The target was a bacterial toxin of the RelE/ParE family, from a type II toxin-antitoxin system. Its binding site spanned a strand near the N-terminus and the neighboring helices, where hydrophobic side chains lay among charged ones.

Target sequence: MKVSYSKAFIKAIEKLSIDQKDTVSKIINQVKKAAVLSDIHNCRKLTAYKNVYRIRIGNYMAIFLFIILKDTVYFQYFLPRGEAYNKEYLKNIK

Starting 66-residue minibinder: GDNEIYENDKGMVQYVADERPKLFKKALKRARKYGIKTTEDFLDFVEENEQNPDGLQLFLKALGYQ

The two are predicted to dock like this:
């Protein structure tokens, strides 16, 4: 699948440790190699929101919008687990 | 704005180059040993390696050290 990034996602991963950056780069590559969303490990749909998913990465979550017509995973946020379900972030995903 | 979409790893590199120029300058300095000397070199490198995990990994490492 294709990948795209929001400004907020890029800003969050810039601040990560080298080890966390290595982990994120591997997970992004697994997403690029995935044929369908079910190929993505540790991925769950957020049922309250249309086409919004999360990938658990240690104590963090990567939040993405799946753009069906483009076959694209659009990474929106990278957040600590305790903040990932904050509706202020999720209602703004377009 | 907040609705900007940065497509592929090239889009991520372009964002950092445009919006974080001091950070990107350091990343370029660290990437010179790999033959990456200019912003355009880095953009070409990540584009050519979109499907190669080493491409994004090199860029992210160049942004920061331990």
């Amino acid at each position: 699948m294709k990948v795209s990034y929001s400004k907020a996602f890029i800003k969050a991963i810039e601040k990560l440790s080298i080890d966390q950056k290595d982990t994120v780069s591997k997970i992004i590559n697994q997403v690029k190699k995935a044929a369908v969303l079910s190929d993505i490990h540790n991925c769950r749909k957020l049922t309250a929101y249309k086409n919004v998913y999360r990938i658990r990465i240690g104590n963090y979550m990567a939040i993405f919008l799946f753009i069906i017509l483009k076959d694209t995973v659009y990474f929106q946020y990278f957040l600590p687990r305790g903040e990932a379900y904050n509706k202020e972030y999720l209602k703004n995903i377009k | 704005g907040d609705n900007e979409i940065y497509e592929n790893d090239k889009g991520m590199v372009q964002y950092v180059a445009d919006e974080r120029p001091k950070l990107f300058k350091k990343a370029l300095k660290r990437a010179r040993k790999y033959g990456i000397k200019t912003t355009e070199d880095f953009l070409d490198f990540v584009e050519e390696n979109e499907q190669n995990p080493d491409g994004l990994q090199l860029f992210l490492k160049a942004l920061g050290y331990q």

All structures and outcomes here were computed rather than measured, so read any effect on binding as a prediction.

The first mutant, V16→N/K61→S, was far inferior to the start by the score. Binder V16, in helix 1, had only grazed target I10 and E14, and binder K61, in helix 4, had grazed target I18. The mutant could not be placed reliably on the target. A polar amide may have suited target I10 poorly, but such faint contacts hardly explained so large a drop.

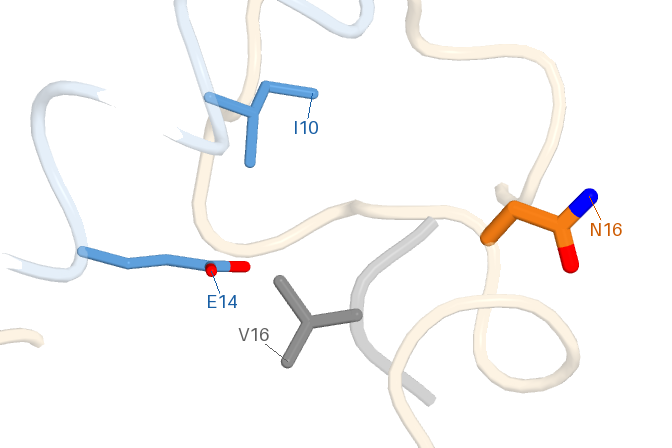
V16→N laid onto the earlier pose near target I10 and E14, with the old side chain gray, the new one orange and target residues blue. These views use one predicted model apiece and draw its polar contacts as dashes; the text goes by what most predictions agree on, which may be fewer bonds.

I5→M/V16→F/P53→D scored as far superior and became the running best. On the binder's strand, M5 kept the contact with target Y74 and also reached S4. F16 settled against target I10 and E14, which valine had scarcely reached. Binder loop residue 53 traded its contact with target N29 for a salt bridge to K33. Fuller packing and a complementary charge were both plausible gains, though their shares could not be separated.

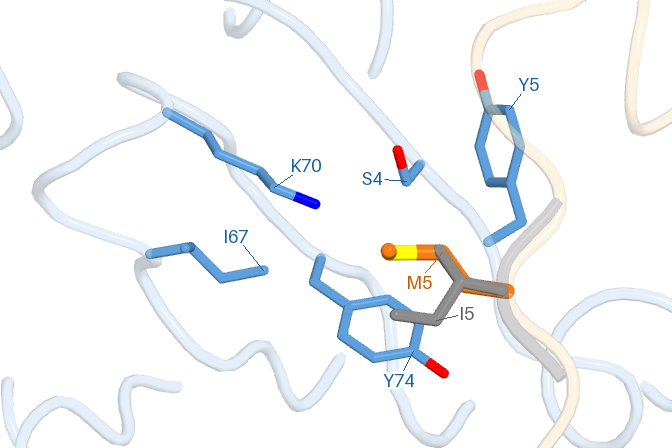
I5→M with target S4, Y5, I67, K70 and Y74.

G1→D/Y15→L/Q57→N came out about level and was not kept. Binder residue 1 still only brushed target K7, and L15 in helix 1 covered target K7 and I10 as tyrosine had. In helix 4, N57 retained the hydrogen bond to target D22 and added S25. A salt bridge formed from binder E19 to target K7 while binder D53 lost its own, so gains and losses may have cancelled.

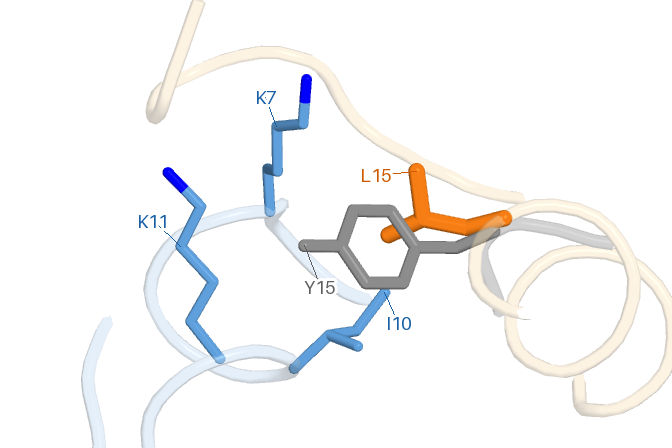
Y15→L beside target K7, I10 and K11.

The loop swaps N8→S/N52→T were superior by the score and were carried forward. S8 made the same backbone hydrogen bond to target V3, and T52 skimmed target N29 as before. Nearby, binder D53 gained a backbone hydrogen bond with N29, while binder Y65 left target I18. The direct contacts did not explain the gain, which may have come from loop shape.

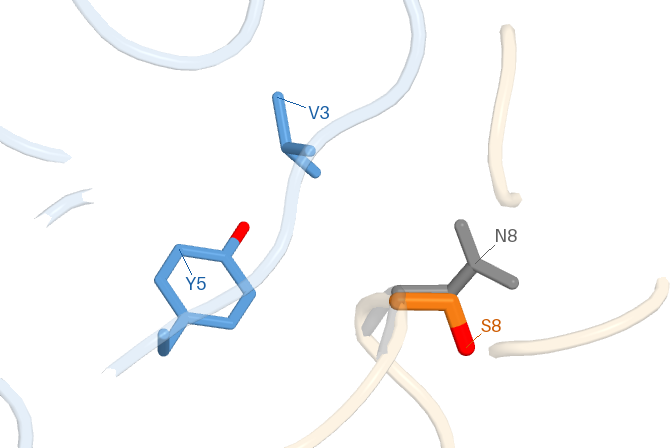
N8→S next to target V3 and Y5.

With D9→W/E50→S/Q66→H, the result was far inferior. D9 in helix 1 had hydrogen-bonded to target Y5, and both it and loop residue E50 had formed salt bridges with target K32. Binder Q66 had merely brushed target E14. No dependable complex emerged, perhaps because the lysine lost its acidic partners or because tryptophan was too bulky there.

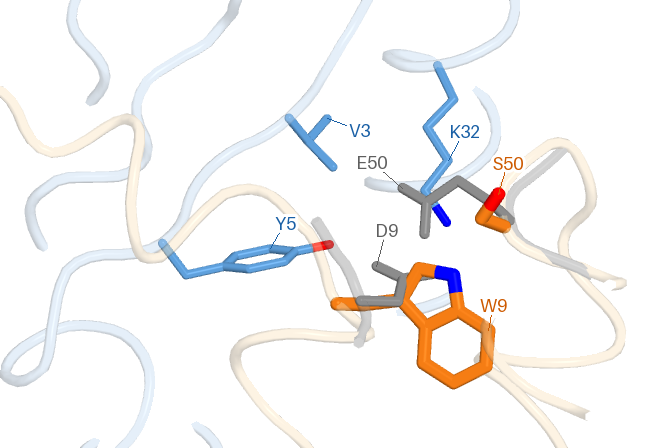
D9→W and E50→S laid onto the earlier pose, with target V3, Y5 and K32.

N3→M/M12→V also proved far inferior to the running best. M3, in the N-terminal loop, gained packing against target Q76 and Y77, and V12 in helix 1 still met target Y5 and I10. However, binder S8 lost its backbone bond to target V3, and binder D53 its bridge to target K33. Valine is short, β-branched and less at home in a helix, so it may have changed how the binder sat.

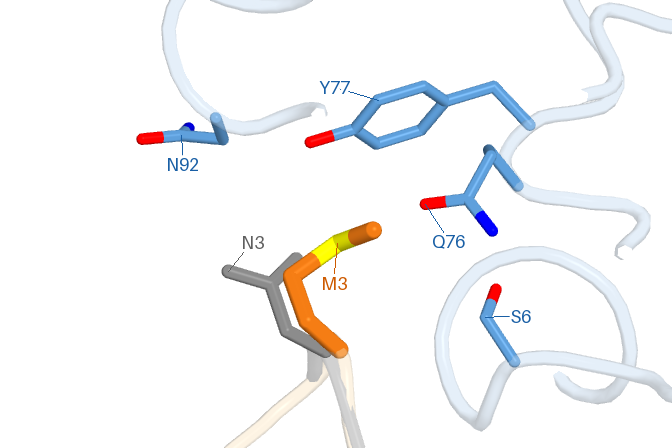
N3→M among target S6, Q76, Y77 and N92.

By the score, F16→V/Q51→D/T52→N/D53→H was inferior. Valine gave up the ring's packing against target I10 and E14, while binder loop residues 51 and 52 stayed marginal. H53 lay against target S25, K26 and N29 and hydrogen-bonded to S25, but the bridge to K33 was gone. Its new contacts apparently did not repay the losses.

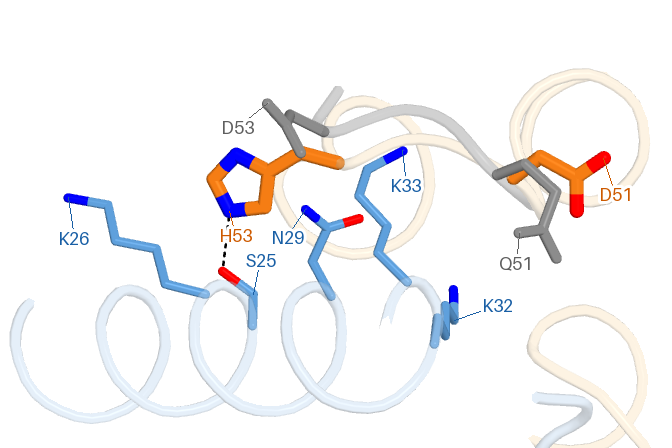
D53→H and Q51→D with target S25, K26, N29, K32 and K33.

M5→I/A17→V/T52→N/Q57→K ranked as inferior too. In the running best, M5 stretched across target S4, Y5, S6 and Y74, whereas isoleucine reached only Y74. K57 lost glutamine's hydrogen bond to target D22, and binder D2 lost its backbone pairing with target K7 and A8. Binder positions 17 and 52 made little or no contact. Poorer coverage of the target strand was one likely cost.

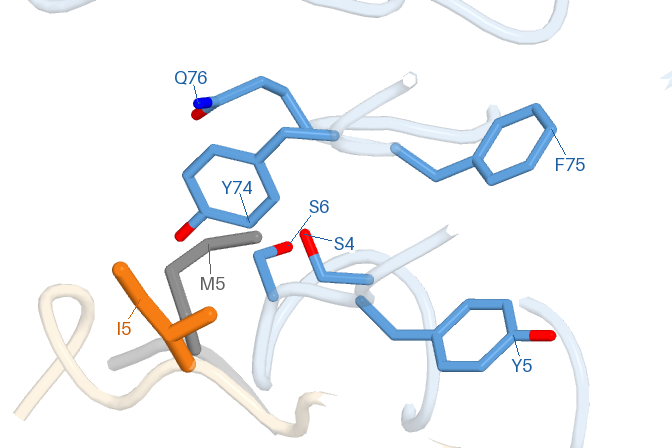
M5→I against target S4, Y5, S6 and Y74.

Swaps at the chain ends, G1→Y/Y65→N/Q66→Y, gave an inferior score. Binder Y1 found no lasting partner. Y65 had rested on target L16 and S17, while N65 moved to target I18 and bonded to its backbone, and Y66 lay against target E14 and K15. Binder E4 lost a salt bridge to target K7, so disruption at the N-terminus may have outweighed the additions at the other end.

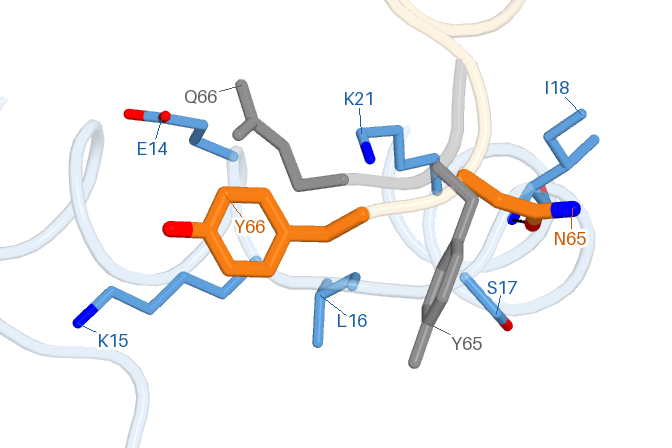
Y65→N and Q66→Y near target E14, K15, L16, S17 and I18.

M5→Q/F16→D/D53→N was far inferior, and its position on the target was left uncertain. The swaps made the side chain over target Y74 polar, removed the ring from target I10 and neutralized the partner of target K33. Aspartate at binder position 16 would also have sat near target E14, where like charges could repel.

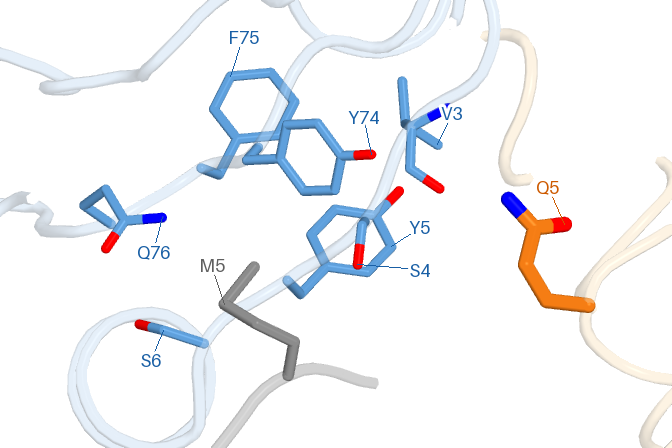
M5→Q laid onto the earlier pose, with target S4, Y5, S6 and Y74.

E48→K/Q57→K/K61→R/G64→S was superior by the score and took over as the running best. In helix 4, K61 had lacked a stable contact, but R61 lay along target I18 and D22 and formed a salt bridge with D22. S64 added packing against target I18 and hydrogen-bonded to target K21, where glycine had made a backbone bond. Binder position 57 gave up its bond to D22, and K48 in helix 3 stayed off the interface. Arginine's reach and serine's added contact seemed the likeliest contributors, though neither was tested alone.

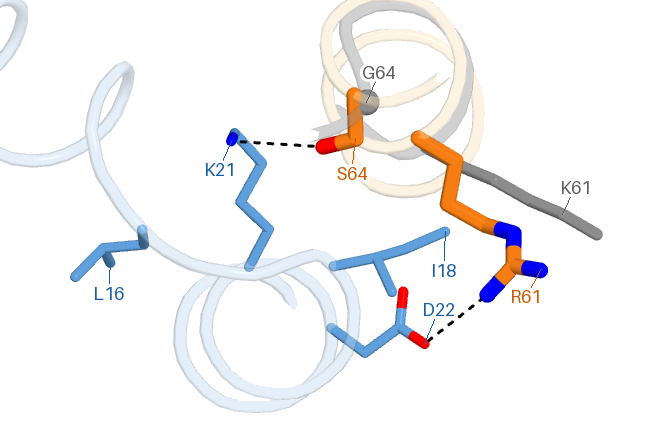
G64→S and K61→R with target L16, I18, K21 and D22.

Against that design, N3→M/F16→Q/R20→S/K57→M scored as inferior. Q16 still touched target I10 and hydrogen-bonded to E14, but the short serine at binder loop position 20 could not replace arginine's salt bridge to E14. M3 lost a backbone hydrogen bond with target Y74. M57 gained packing against target D22 and K26, seemingly too little to compensate.

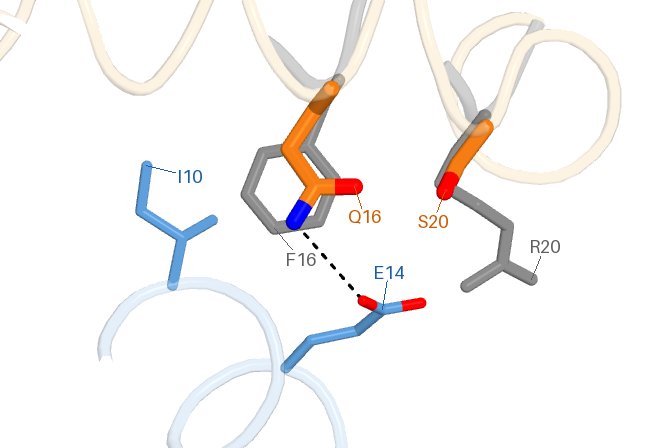
F16→Q and R20→S beside target I10 and E14.

D9→A/E50→D/D53→H received a far inferior score. Binder D50 preserved glutamate's interactions with target K32, but A9 lost both the salt bridge to that lysine and the hydrogen bond to target Y5. H53 leaned on target N29 instead of pairing with K33. This pointed toward the missing acids at binder positions 9 and 53, without separating them.

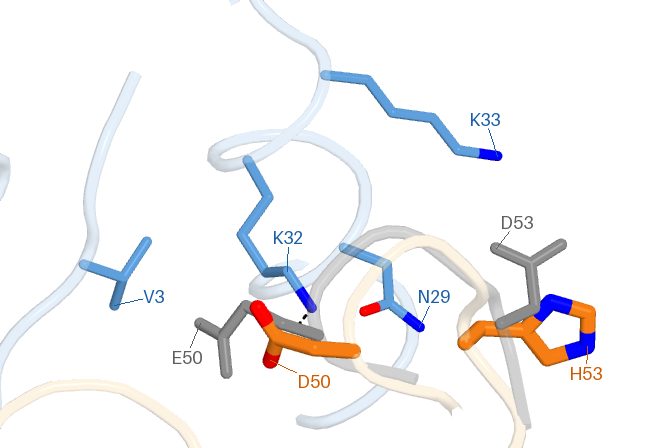
D53→H and E50→D near target V3, N29, K32 and K33.

M5→I/Y6→F/F16→V/D53→H turned out inferior. On the binder's strand, F6 kept tyrosine's backbone bond to target Y5 and its packing against Y5, K7 and I10, suggesting that those contacts did not need the hydroxyl. The cost more probably lay elsewhere: I5 lost target S4, V16 withdrew from target I10 and E14, and H53 exchanged the bridge to target K33 for contacts around S25.

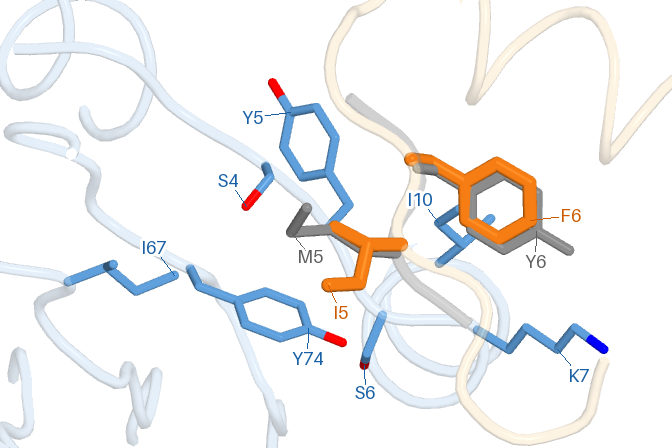
Y6→F and M5→I with target S4, Y5, K7, I10 and Y74.

The mutant S8→L/R20→L/E50→Q/R61→N was far inferior by the score, and the modeling did not settle on a position for it. In the running best, binder R20, E50 and R61 formed salt bridges with target E14, K32 and D22 respectively, and binder S8 paired its backbone with target V3. None of the replacements carried a charge, so the binder had probably lost its electrostatic anchors in several parts of the site at once.

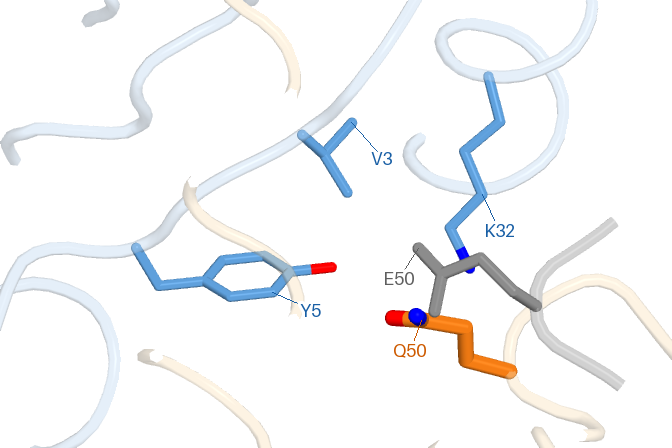
E50→Q laid onto the earlier pose, with target V3, Y5 and K32.

The pair M12→V/L60→W was inferior by the score. V12 again touched target Y5 and I10, and W60 in helix 4 kept leucine's contacts with target I13 and K21 while adding E14. Around them, binder L23 lost target E14, binder L56 lost target S25, and binder D53 lost its salt bridge. The large indole may have displaced its neighbors, but the valine could also have been responsible.

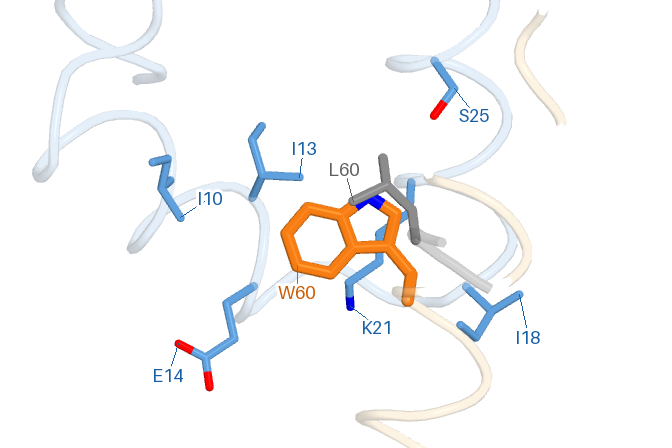
L60→W among target I10, I13, E14, K21 and S25.

K37→E/Q51→N/K57→R left the score essentially unchanged and was not adopted. R57 formed a salt bridge with target D22, which lysine had only approached. In the binder's loops, E37 stayed clear of the target and N51 remained at the fringe of target K32 and K33. Target D22 was already paired with binder R61, so a further positive partner may have had little to add.

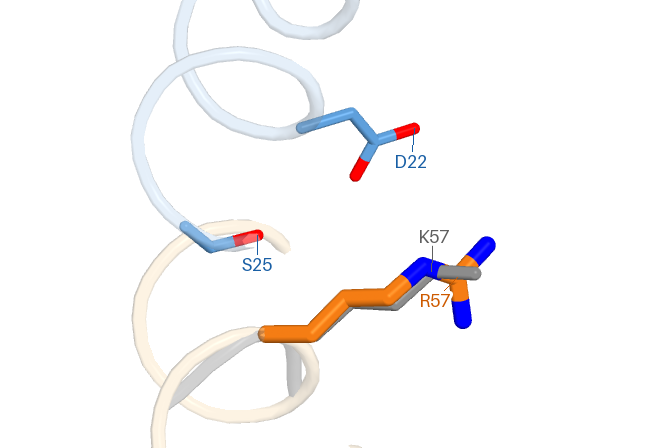
K57→R beside target D22 and S25.

The best design overall was the one reached with E48→K/Q57→K/K61→R/G64→S, which also carried the earlier I5→M/V16→F/P53→D and N8→S/N52→T. It was far superior to the start by the score, and its interface was predicted with confidence.

Final sequence: GDNEMYESDKGMVQYFADERPKLFKKALKRARKYGIKTTEDFLDFVEKNEQTDDGLKLFLRALSYQ

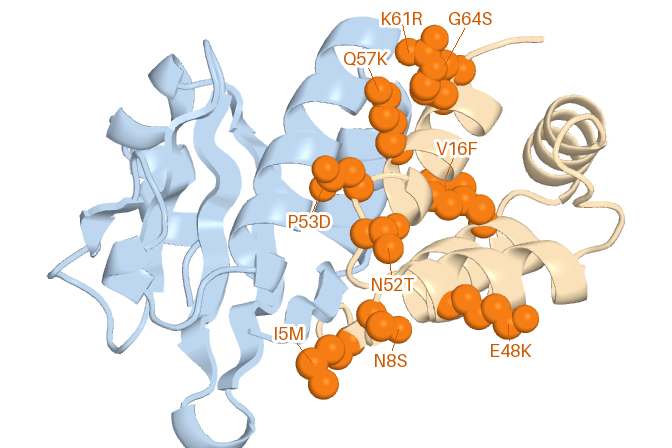
The whole final complex, with the target pale blue, the binder pale orange and the side chains that differ from the start as orange spheres.

Taken together, the predictions favored a binder that paired its backbone with the target's N-terminal strand, through binder positions 6 and 8, and covered the nonpolar surface beside it. That meant a long, flexible methionine at binder position 5 over target S4 and Y74, an aromatic ring at 6, methionine at 12 and phenylalanine at 16, the last three gathered around target I10. Leucines at binder positions 56 and 60 covered target I28 and I13. Binder positions 15 and 57 appeared more tolerant.

Around that core, the predictions favored matching charges: acids at binder positions 9 and 50 for target K32 and at 53 for target K33, and arginines at 20 and 61 for target E14 and D22. A small polar side chain at binder position 64 suited target K21. Every mutant combined several swaps, so each of these preferences was an inference. The designs predicted to bind less well were mostly those that removed these charges, put valine or a polar residue at binder position 16, replaced the methionine at 5 or 12 with a β-branched residue, or added bulk at 9 or 60.